# Side chains at the interface of a minibinder and the head-to-tail stopper

The target, the head-to-tail stopper: MRAPTWLMPHRITIQRYRGDGPVGPVYWPPGPPIAALVSETVRTVRDRTGAEVTSTAQIIAAPGLDCPAQSRVTLPSGRVTTALHVAAHTAPGLPVPESTEVFCE

The starting design, a 66-residue minibinder: SNTWEMRLKTPVSIEELRKQMRILRREHRKTGDPIEFEGRLYKRALLRSVRLKDGSVIFRATLSNQ

Computed backbone of the complex, before any changes:
Amino acid sequence: MRAPTWLMPHRITIQRYRGDGPVGPVYWPPGPPIAALVSETVRTVRDRTGAEVTSTAQIIAAPGLDCPAQSRVTLPSGRVTTALHVAAHTAPGLPVPESTEVFCE
Amino acid sequence: SNTWEMRLKTPVSIEELRKQMRILRREHRKTGDPIEFEGRLYKRALLRSVRLKDGSVIFRATLSNQ
């Protein structure tokens, strides 16, 4: 299901985290532009451990977005950031809509 | 289809989508421009939300020409 352009007006690109190399993180090549709703604001969010962390970009996207933590995300502003936490909201077998949320540094 | 839905659980994301919907509602009232969805044009969008037991919110946009 494709989101309406007026609700998801922004485009991001993702270089998925591949692992750590000798000089730091290694990434897969950038994927195609992805439709999203992006807010480049400073907010406090909770990570998977419950700890409060500061996020400077919050992303809402269609379900199934493949953006592991530590991936590089290029924002609509052109700023490159890192995915802190990804929440996939799935509902297998239920008639309830799904989504992906990504919180970036 | 003339209905779009998305479920969000994180309070920050719920707030952001509500904000976006307010912006779009205001812009549509101001311009009167048709709303495009899945290759079709519509005069109106009905924007609603429903909170589920688990604290998530379903956002719904229903597009119409009436």
């Amino acid at each position: 299901m494709r989101a309406p352009t007026w609700l998801m007006p922004h485009r991001i690109t993702i270089q998925r985290y591949r692992g750590d190399g000798p000089v730091g993180p290694v990434y897969w090549p950038p994927g195609p532009p992805i439709a999203a709703l992006v807010s480049e604001t400073v907010r406090t969010v909770r990570d998977r451990t419950g700890a409060e962390v500061t996020s400077t970009a919050q992303i809402i996207a269609a379900p199934g977005l493949d953006c592991p933590a530590q991936s590089r995300v290029t924002l609509p502003s052109g700023r490159v950031t890192t995915a802190l936490h990804v929440a996939a909201h799935t509902a297998p077998g239920l008639p309830v809509p799904e989504s992906t949320e990504v919180f970036c540094e | 289809s003339n209905t779009w839905e998305m479920r969000l659980k994180t309070p920050v994301s719920i707030e952001e989508l509500r904000k976006q919907m307010r912006i779009l509602r205001r812009e549509h009232r101001k311009t009167g421009d048709p709303i495009e969805f899945e290759g079709r044009l519509y005069k109106r969008a009905l924007l609603r939300s429903v909170r589920l037991k688990d604290g998530s919110v379903i956002f719904r946009a229903t597009l119409s020409n009436q």

The site on the target combines a sheet surface, which includes L37, S39, R43, I60 and E101, with an N-terminal loop from M1 to P9 and another loop around P97. The binder's first strand runs from the N-terminal loop past target P97 to E101. Its helix lies across the sheet, and side chains from the helix and the later strands surround target W6.

All structures and binding outcomes here are computed predictions, not measurements. Each step makes one or two mutations in the working design, the best-ranked sequence up to that point, and is compared with it.

## Around target W6 and P97

Step 1 makes L47F/Q66N. Binder L47, in the third strand, rests against target W6, while the terminal Q66 has no lasting contact with the target. With these mutations, predicted binding holds about steady, and the working design stays as it is. F47 still meets target W6, binder L63 joins it there, and N66 stays out of the interface. The tryptophan appears to accept either an aliphatic or an aromatic neighbor at position 47.

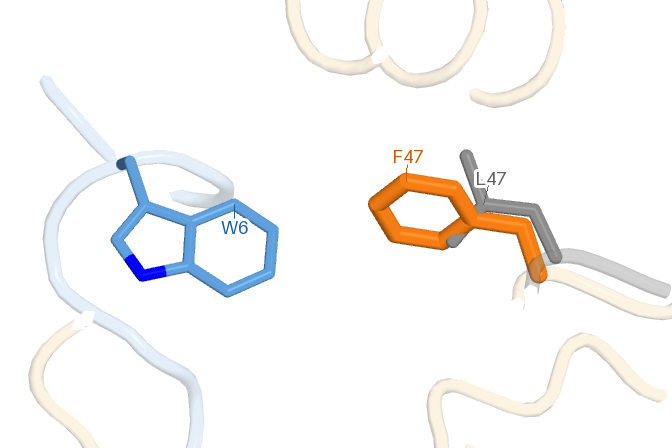
L47F beside target W6, with the old side chain in gray, the new one in orange and the target in blue. Throughout, dashed lines are the polar contacts of just the one model drawn; only those that persist from model to model count as bonds in the text.

Step 2 makes E5T/Q20V. Binder E5, in the first strand, lies against target P97, and Q20, in the helix, touches target L37 and hydrogen-bonds to the backbone of target W6. The computed outcome is a large loss of target engagement, and the pair is set aside. The variant cannot be placed reliably on the target. Valine's side chain cannot make the hydrogen bond, which may matter, but either mutation could be responsible.

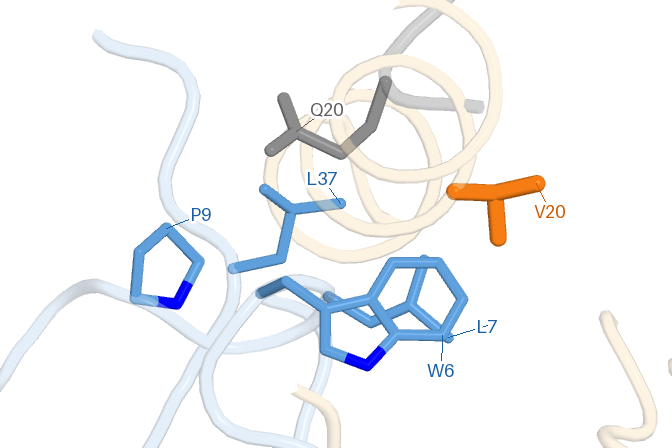
Q20V with target W6, L7, P9 and L37, the variant laid onto the earlier design's pose.

Step 3 makes E5L/L17I, replacing the glutamate next to target P97 and a helix leucine that only grazes target L7, L37 and I60. Relative to the working design, the pair is predicted to disfavor complex formation and is dropped. No dependable binding arrangement emerges, so contacts cannot explain the loss or assign it to one mutation.

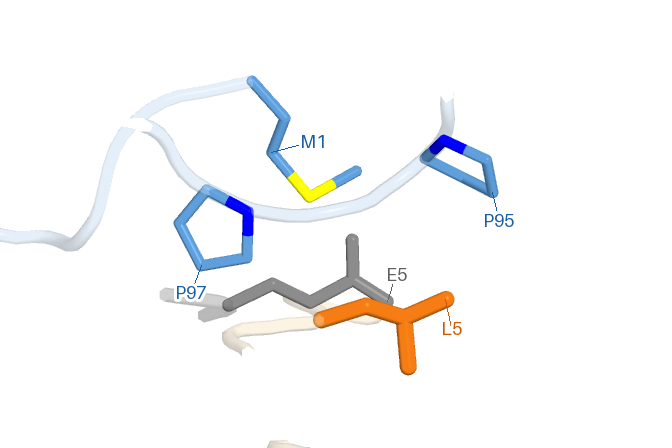
E5L with target M1, P95 and P97.

## The helix and the first strand

Step 4 makes E16M. Binder E16, in the helix, hydrogen-bonds to target S39 and forms a salt bridge with target R43. According to the model, the mutation likely enhances binding greatly, and it enters the working design. M16 spreads over target L37, V38, S39, Q58 and I60, and binder L63 comes against target W6. A flexible, nonpolar side chain probably suits this partly hydrophobic patch better than a carboxylate, which is costly to remove from water.

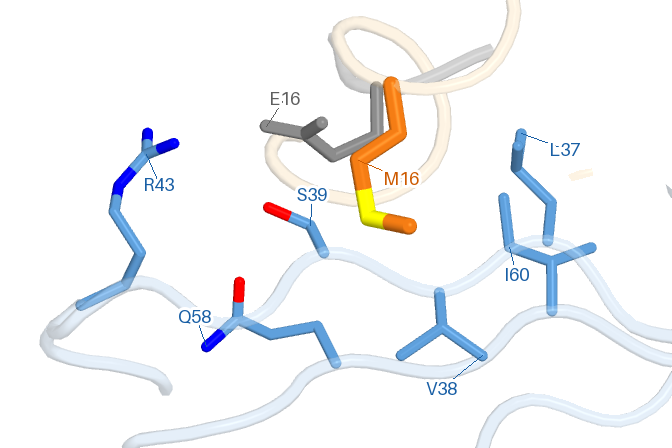
E16M with target L37, V38, S39, R43, Q58 and I60.

Step 5 makes R7A. Binder R7, in the first strand, leans on target P97, hydrogen-bonds to that residue's backbone and has a backbone hydrogen bond to target S99. The variant is predicted to bind far more loosely than the working design and is not kept. The binder sits differently, with A7 making no persistent contact. Alanine can still form backbone hydrogen bonds, so the loss of side-chain packing is a plausible cause.

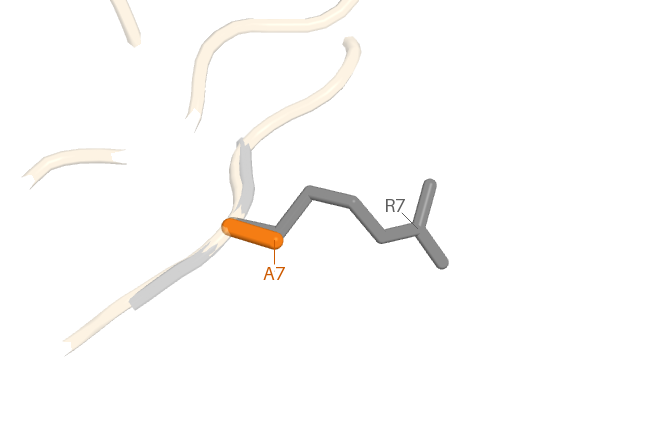
R7A with the old binder laid onto the new pose, where no target residue is close enough to draw.

Step 6 makes M6Q/E15D. Binder M6 nestles among target M8, I60 and S99, and E15, in the helix, pairs with target R43. The modelled interface is much less stable afterward, so the working design stands. In a changed pose, Q6 merely brushes target M1 and D15 has no regular partner. A polar amide may suit the methionine's site poorly, and aspartate may be too short for the salt bridge, but the two effects are not separated.

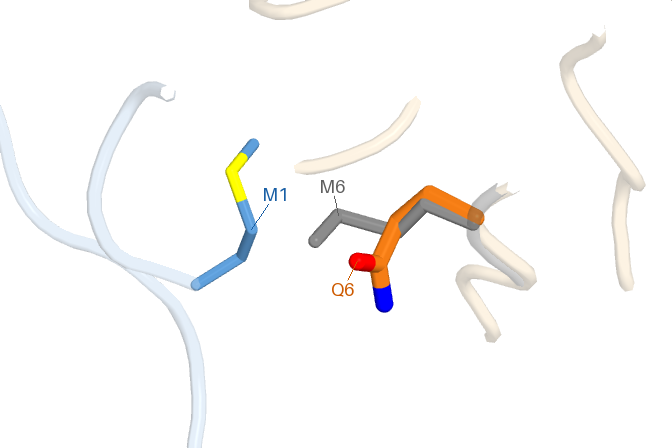
M6Q near target M1, with the old binder laid onto the new pose.

Step 7 makes T3V/Q20R. Binder T3 lightly touches target M1, while Q20 bonds to the backbone of target W6 and contacts target L7 and L37. With this pair, expected binding is essentially unchanged, and neither mutation is adopted. V3 remains at the margin. R20 keeps the hydrogen bond and lies against target P9 and L37, while contacts along the binder's first strand shift. Arginine may stand in for glutamine because both are long hydrogen-bond donors.

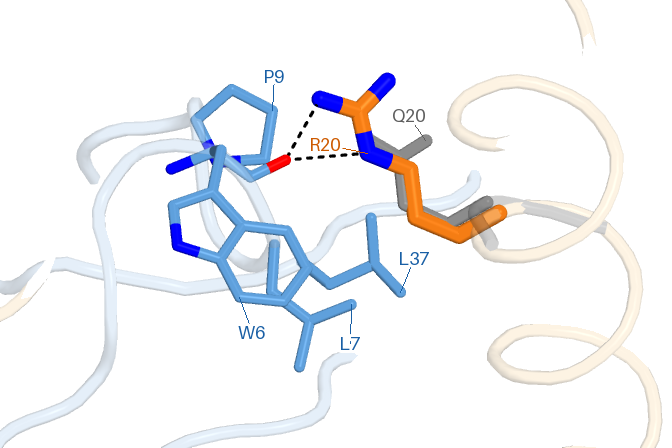
Q20R with target W6, L7, P9 and L37.

## The target's N-terminal loop

Step 8 makes F37Q. Binder F37, in the second strand, sits against target P4. The predicted outcome is improved engagement, and F37Q joins E16M in the working design. Q37 contacts target M1 and P4 and hydrogen-bonds to target W6 and the backbone of target R2. Binder E38 now also engages target R2, and binder T10 gains a backbone hydrogen bond to target E101. The amide probably helps by pairing with polar groups on the loop that a phenyl ring cannot satisfy.

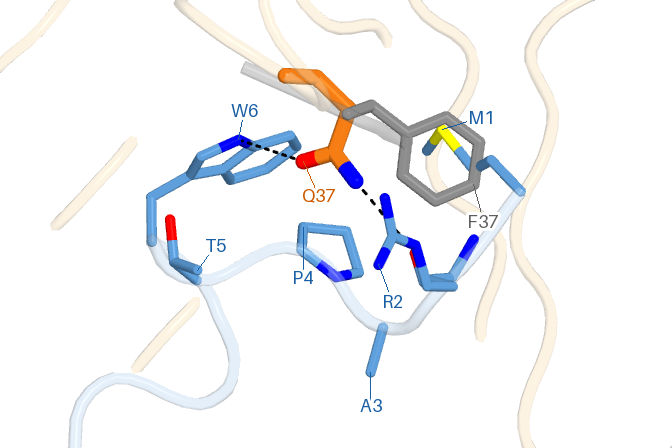
F37Q with target M1, R2, A3, P4, T5 and W6.

Step 9 makes W4M. Binder W4, in the first strand, covers target M1, A3, P4, L7 and M8. Compared with the working design, the mutation is predicted to strongly disfavor complex formation, so W4 stays. The model settles on no trustworthy pose. Methionine is hydrophobic too, which suggests that the loop needs the broad, rigid surface of the indole ring.

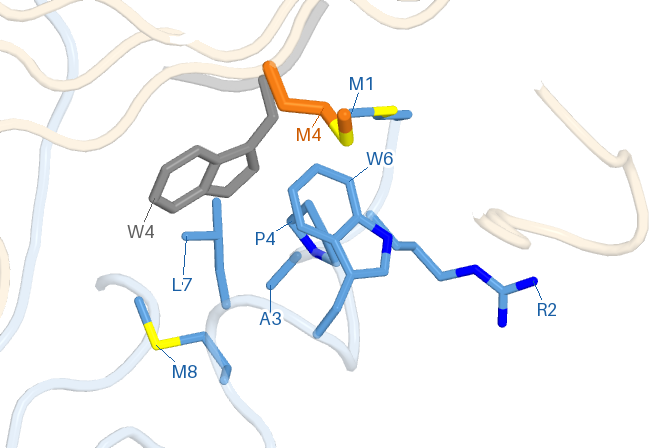
W4M with target M1, A3, P4, L7, M8 and their neighbors, the variant laid onto the earlier design's pose.

Step 10 makes L17M/L24F, both in the helix. Binder L17 just reaches target L7, L37 and I60, and L24 contacts target W6 and L7. The model indicates that the pair likely enhances binding, and both mutations are carried forward. M17 makes fuller contact with target L7 and L37, and F24 lies against target W6. Binder R7 trades its packing on target P97 for a salt bridge with target E98, while binder W4 loses target M8 and binder Q37 loses target P4. Better filling of the space around target W6 and L7 may explain the gain, though neither mutation can be credited alone.

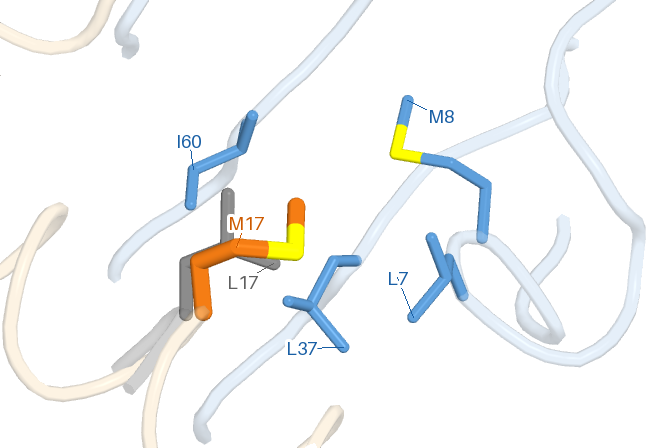
L17M with target L7, M8, L37 and I60.

Step 11 makes E5R/Q20F. Binder E5 touches target P97, and Q20 holds the backbone of target W6 while contacting target L7 and L37. The resulting interface is computed to be far less stable, and the pair is discarded. The binder repositions, leaving R5 without a consistent contact and putting F20 against target A3, L7, I60, P97 and S99. The missing hydrogen bond, the charge reversal or both may be the cause.

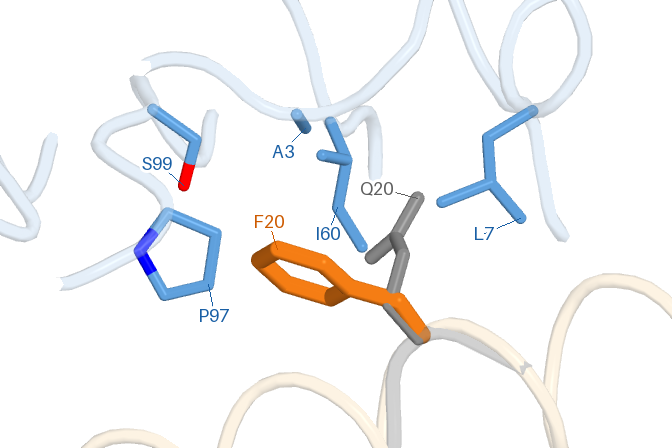
Q20F with target A3, L7, I60, P97 and S99, the old binder laid onto the new pose.

Step 12 makes T3V alone, at the first-strand position that skims target M1. Predicted affinity is on par with that of the working design, which keeps T3. V3 forms a backbone-to-backbone hydrogen bond with target M1. Such a bond needs no particular side chain, and the similar shapes of threonine and valine may explain the tolerance.

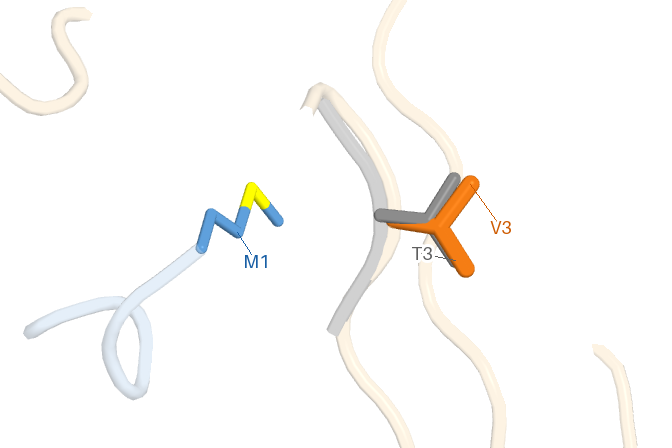
T3V beside target M1.

## Along the first strand

Step 13 makes M6N/V12H. Binder M6 contacts target M8, I60 and S99, and V12, early in the helix, touches target Q58. With these mutations, modelled binding weakens, and neither is retained. In an altered pose, N6 touches target M1 and bonds to its backbone, while H12 touches and bonds to target H89. As in step 6, an amide may be a poor substitute for methionine's nonpolar packing, but a second mutation again clouds the reading.

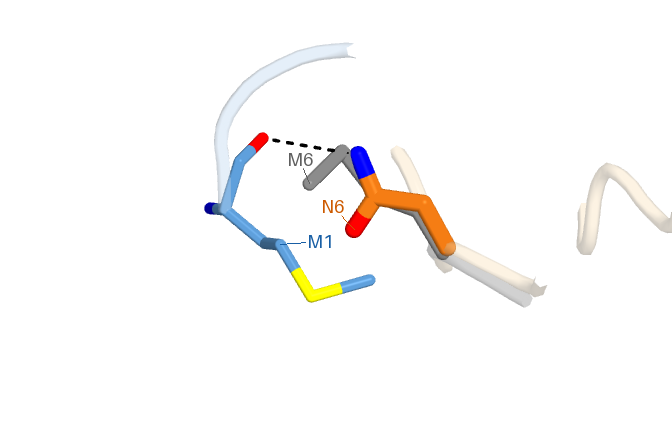
M6N beside target M1, with the old binder laid onto the new pose.

Step 14 makes R7V. Binder R7 now has a salt bridge with target E98 as well as its backbone hydrogen bond to target S99. The computed outcome is no real change in engagement, and R7 remains. V7 preserves the backbone bond and rests on target P97 and E98, so the charge appears dispensable. Valine may provide packing that alanine cannot, although R7A is tested in an earlier working design.

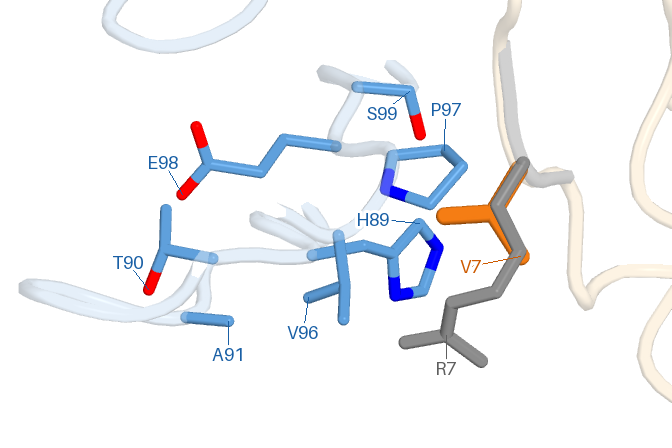
R7V with target H89, T90, A91, V96, P97, E98 and S99.

Step 15 makes W4N, replacing the ring that lies over target M1, A3, P4 and L7. Relative to the working design, the mutation is expected to make complex formation much less favorable, and it is left behind. The binder adopts another pose, with N4 against target W6. Together with W4M, this suggests that a smaller side chain, polar or nonpolar, covers the loop inadequately.

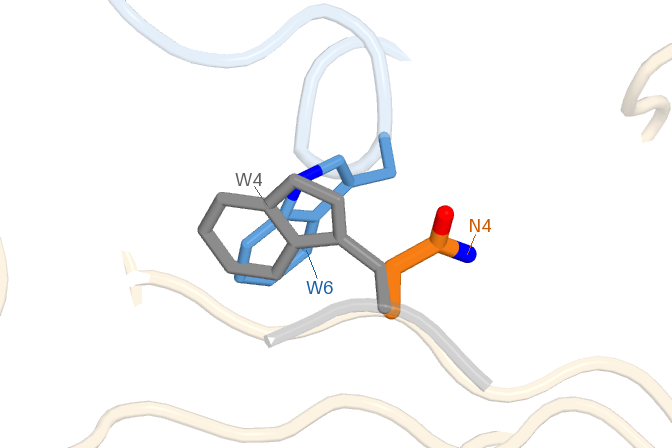
W4N beside target W6, with the old binder laid onto the new pose.

## The target's arginines and W6

Step 16 makes E15Y/E38D. Binder E15 forms a salt bridge with target R43. Binder E38, in a loop, forms one with target R2 and also bonds to its backbone. By the model's account, the pair likely diminishes binding, and both glutamates stay. The pose changes, and neither Y15 nor D38 keeps hold of the target. Removing one charge and shortening the other's reach could each contribute.

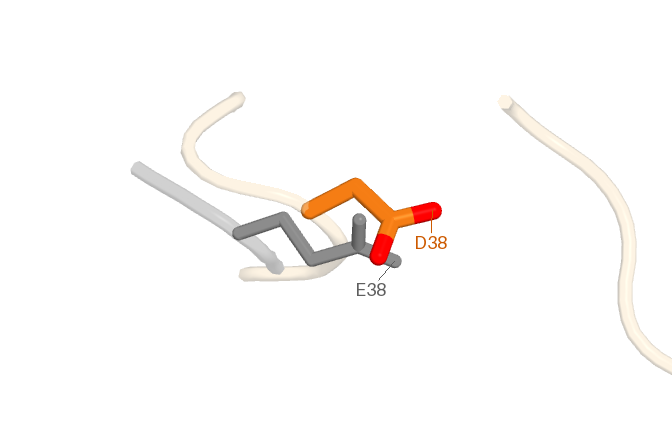
E38D with the old binder laid onto the new pose, where no target residue is near enough to draw.

Step 17 makes I35V. Binder I35, in the second strand, presses against target W6. The variant is predicted to bind about as tightly as the working design, which is unchanged. V35 still reaches the tryptophan, so the extra carbon seems unnecessary. The salt bridge between binder R7 and target E98 disappears, consistent with its minor role in step 14.

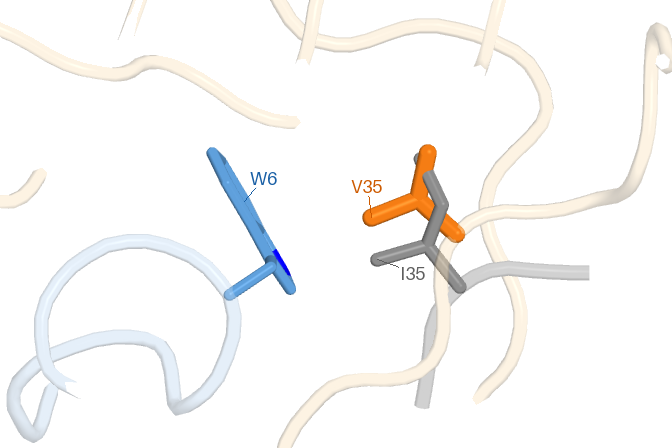
I35V beside target W6.

Step 18 makes Q20M, changing only the residue that bonds to the backbone of target W6 and touches target L7 and L37. The predicted interface is less stable, and Q20 is retained. In a different pose, M20 contacts target A3, L7, M8, L37 and I60. Valine, phenylalanine and methionine all lack a side-chain donor and all appear in lower-ranked variants, whereas arginine is tolerated. The hydrogen bond therefore probably helps to position the helix.

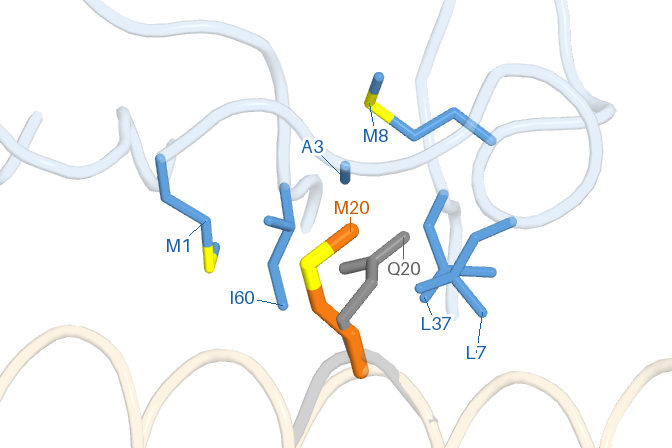
Q20M with target M1, A3, L7, M8, L37 and I60, the old binder laid onto the new pose.

## The whole interface

The best design of the series carries E16M/L17M/L24F/F37Q. It ranks far above the starting design in predicted binding, and its interface is modelled with confidence.

Its sequence: SNTWEMRLKTPVSIEMMRKQMRIFRREHRKTGDPIEQEGRLYKRALLRSVRLKDGSVIFRATLSNQ

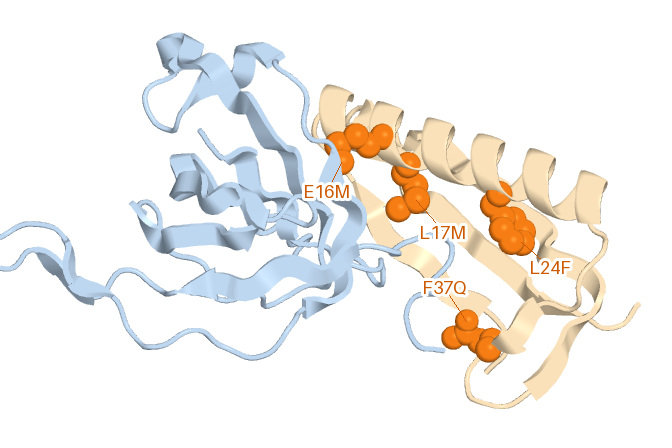
The final complex, with the target in pale blue, the binder in pale orange and the side chains that differ from the start as orange spheres.

The predictions favor nonpolar coverage of the target's sheet and N-terminal loop. The clearest cases are methionine at binder position 16, over target L37 and I60, and tryptophan at position 4, against the loop. Binder M17 and F24 are favored as a pair. Where the loop offers its backbone, the predictions favor hydrogen-bonding side chains: glutamine at binder position 37, and glutamine or arginine at 20. Position 7 accepts arginine or valine, and positions 3, 35 and 47 tolerate the modest substitutions tried.

The predictions argue against shrinking binder W4, cutting position 7 back to alanine or making position 20 nonpolar. They also favor keeping binder M6, V12 and the glutamates at 5, 15 and 38, though less certainly, because these positions change only in paired mutations.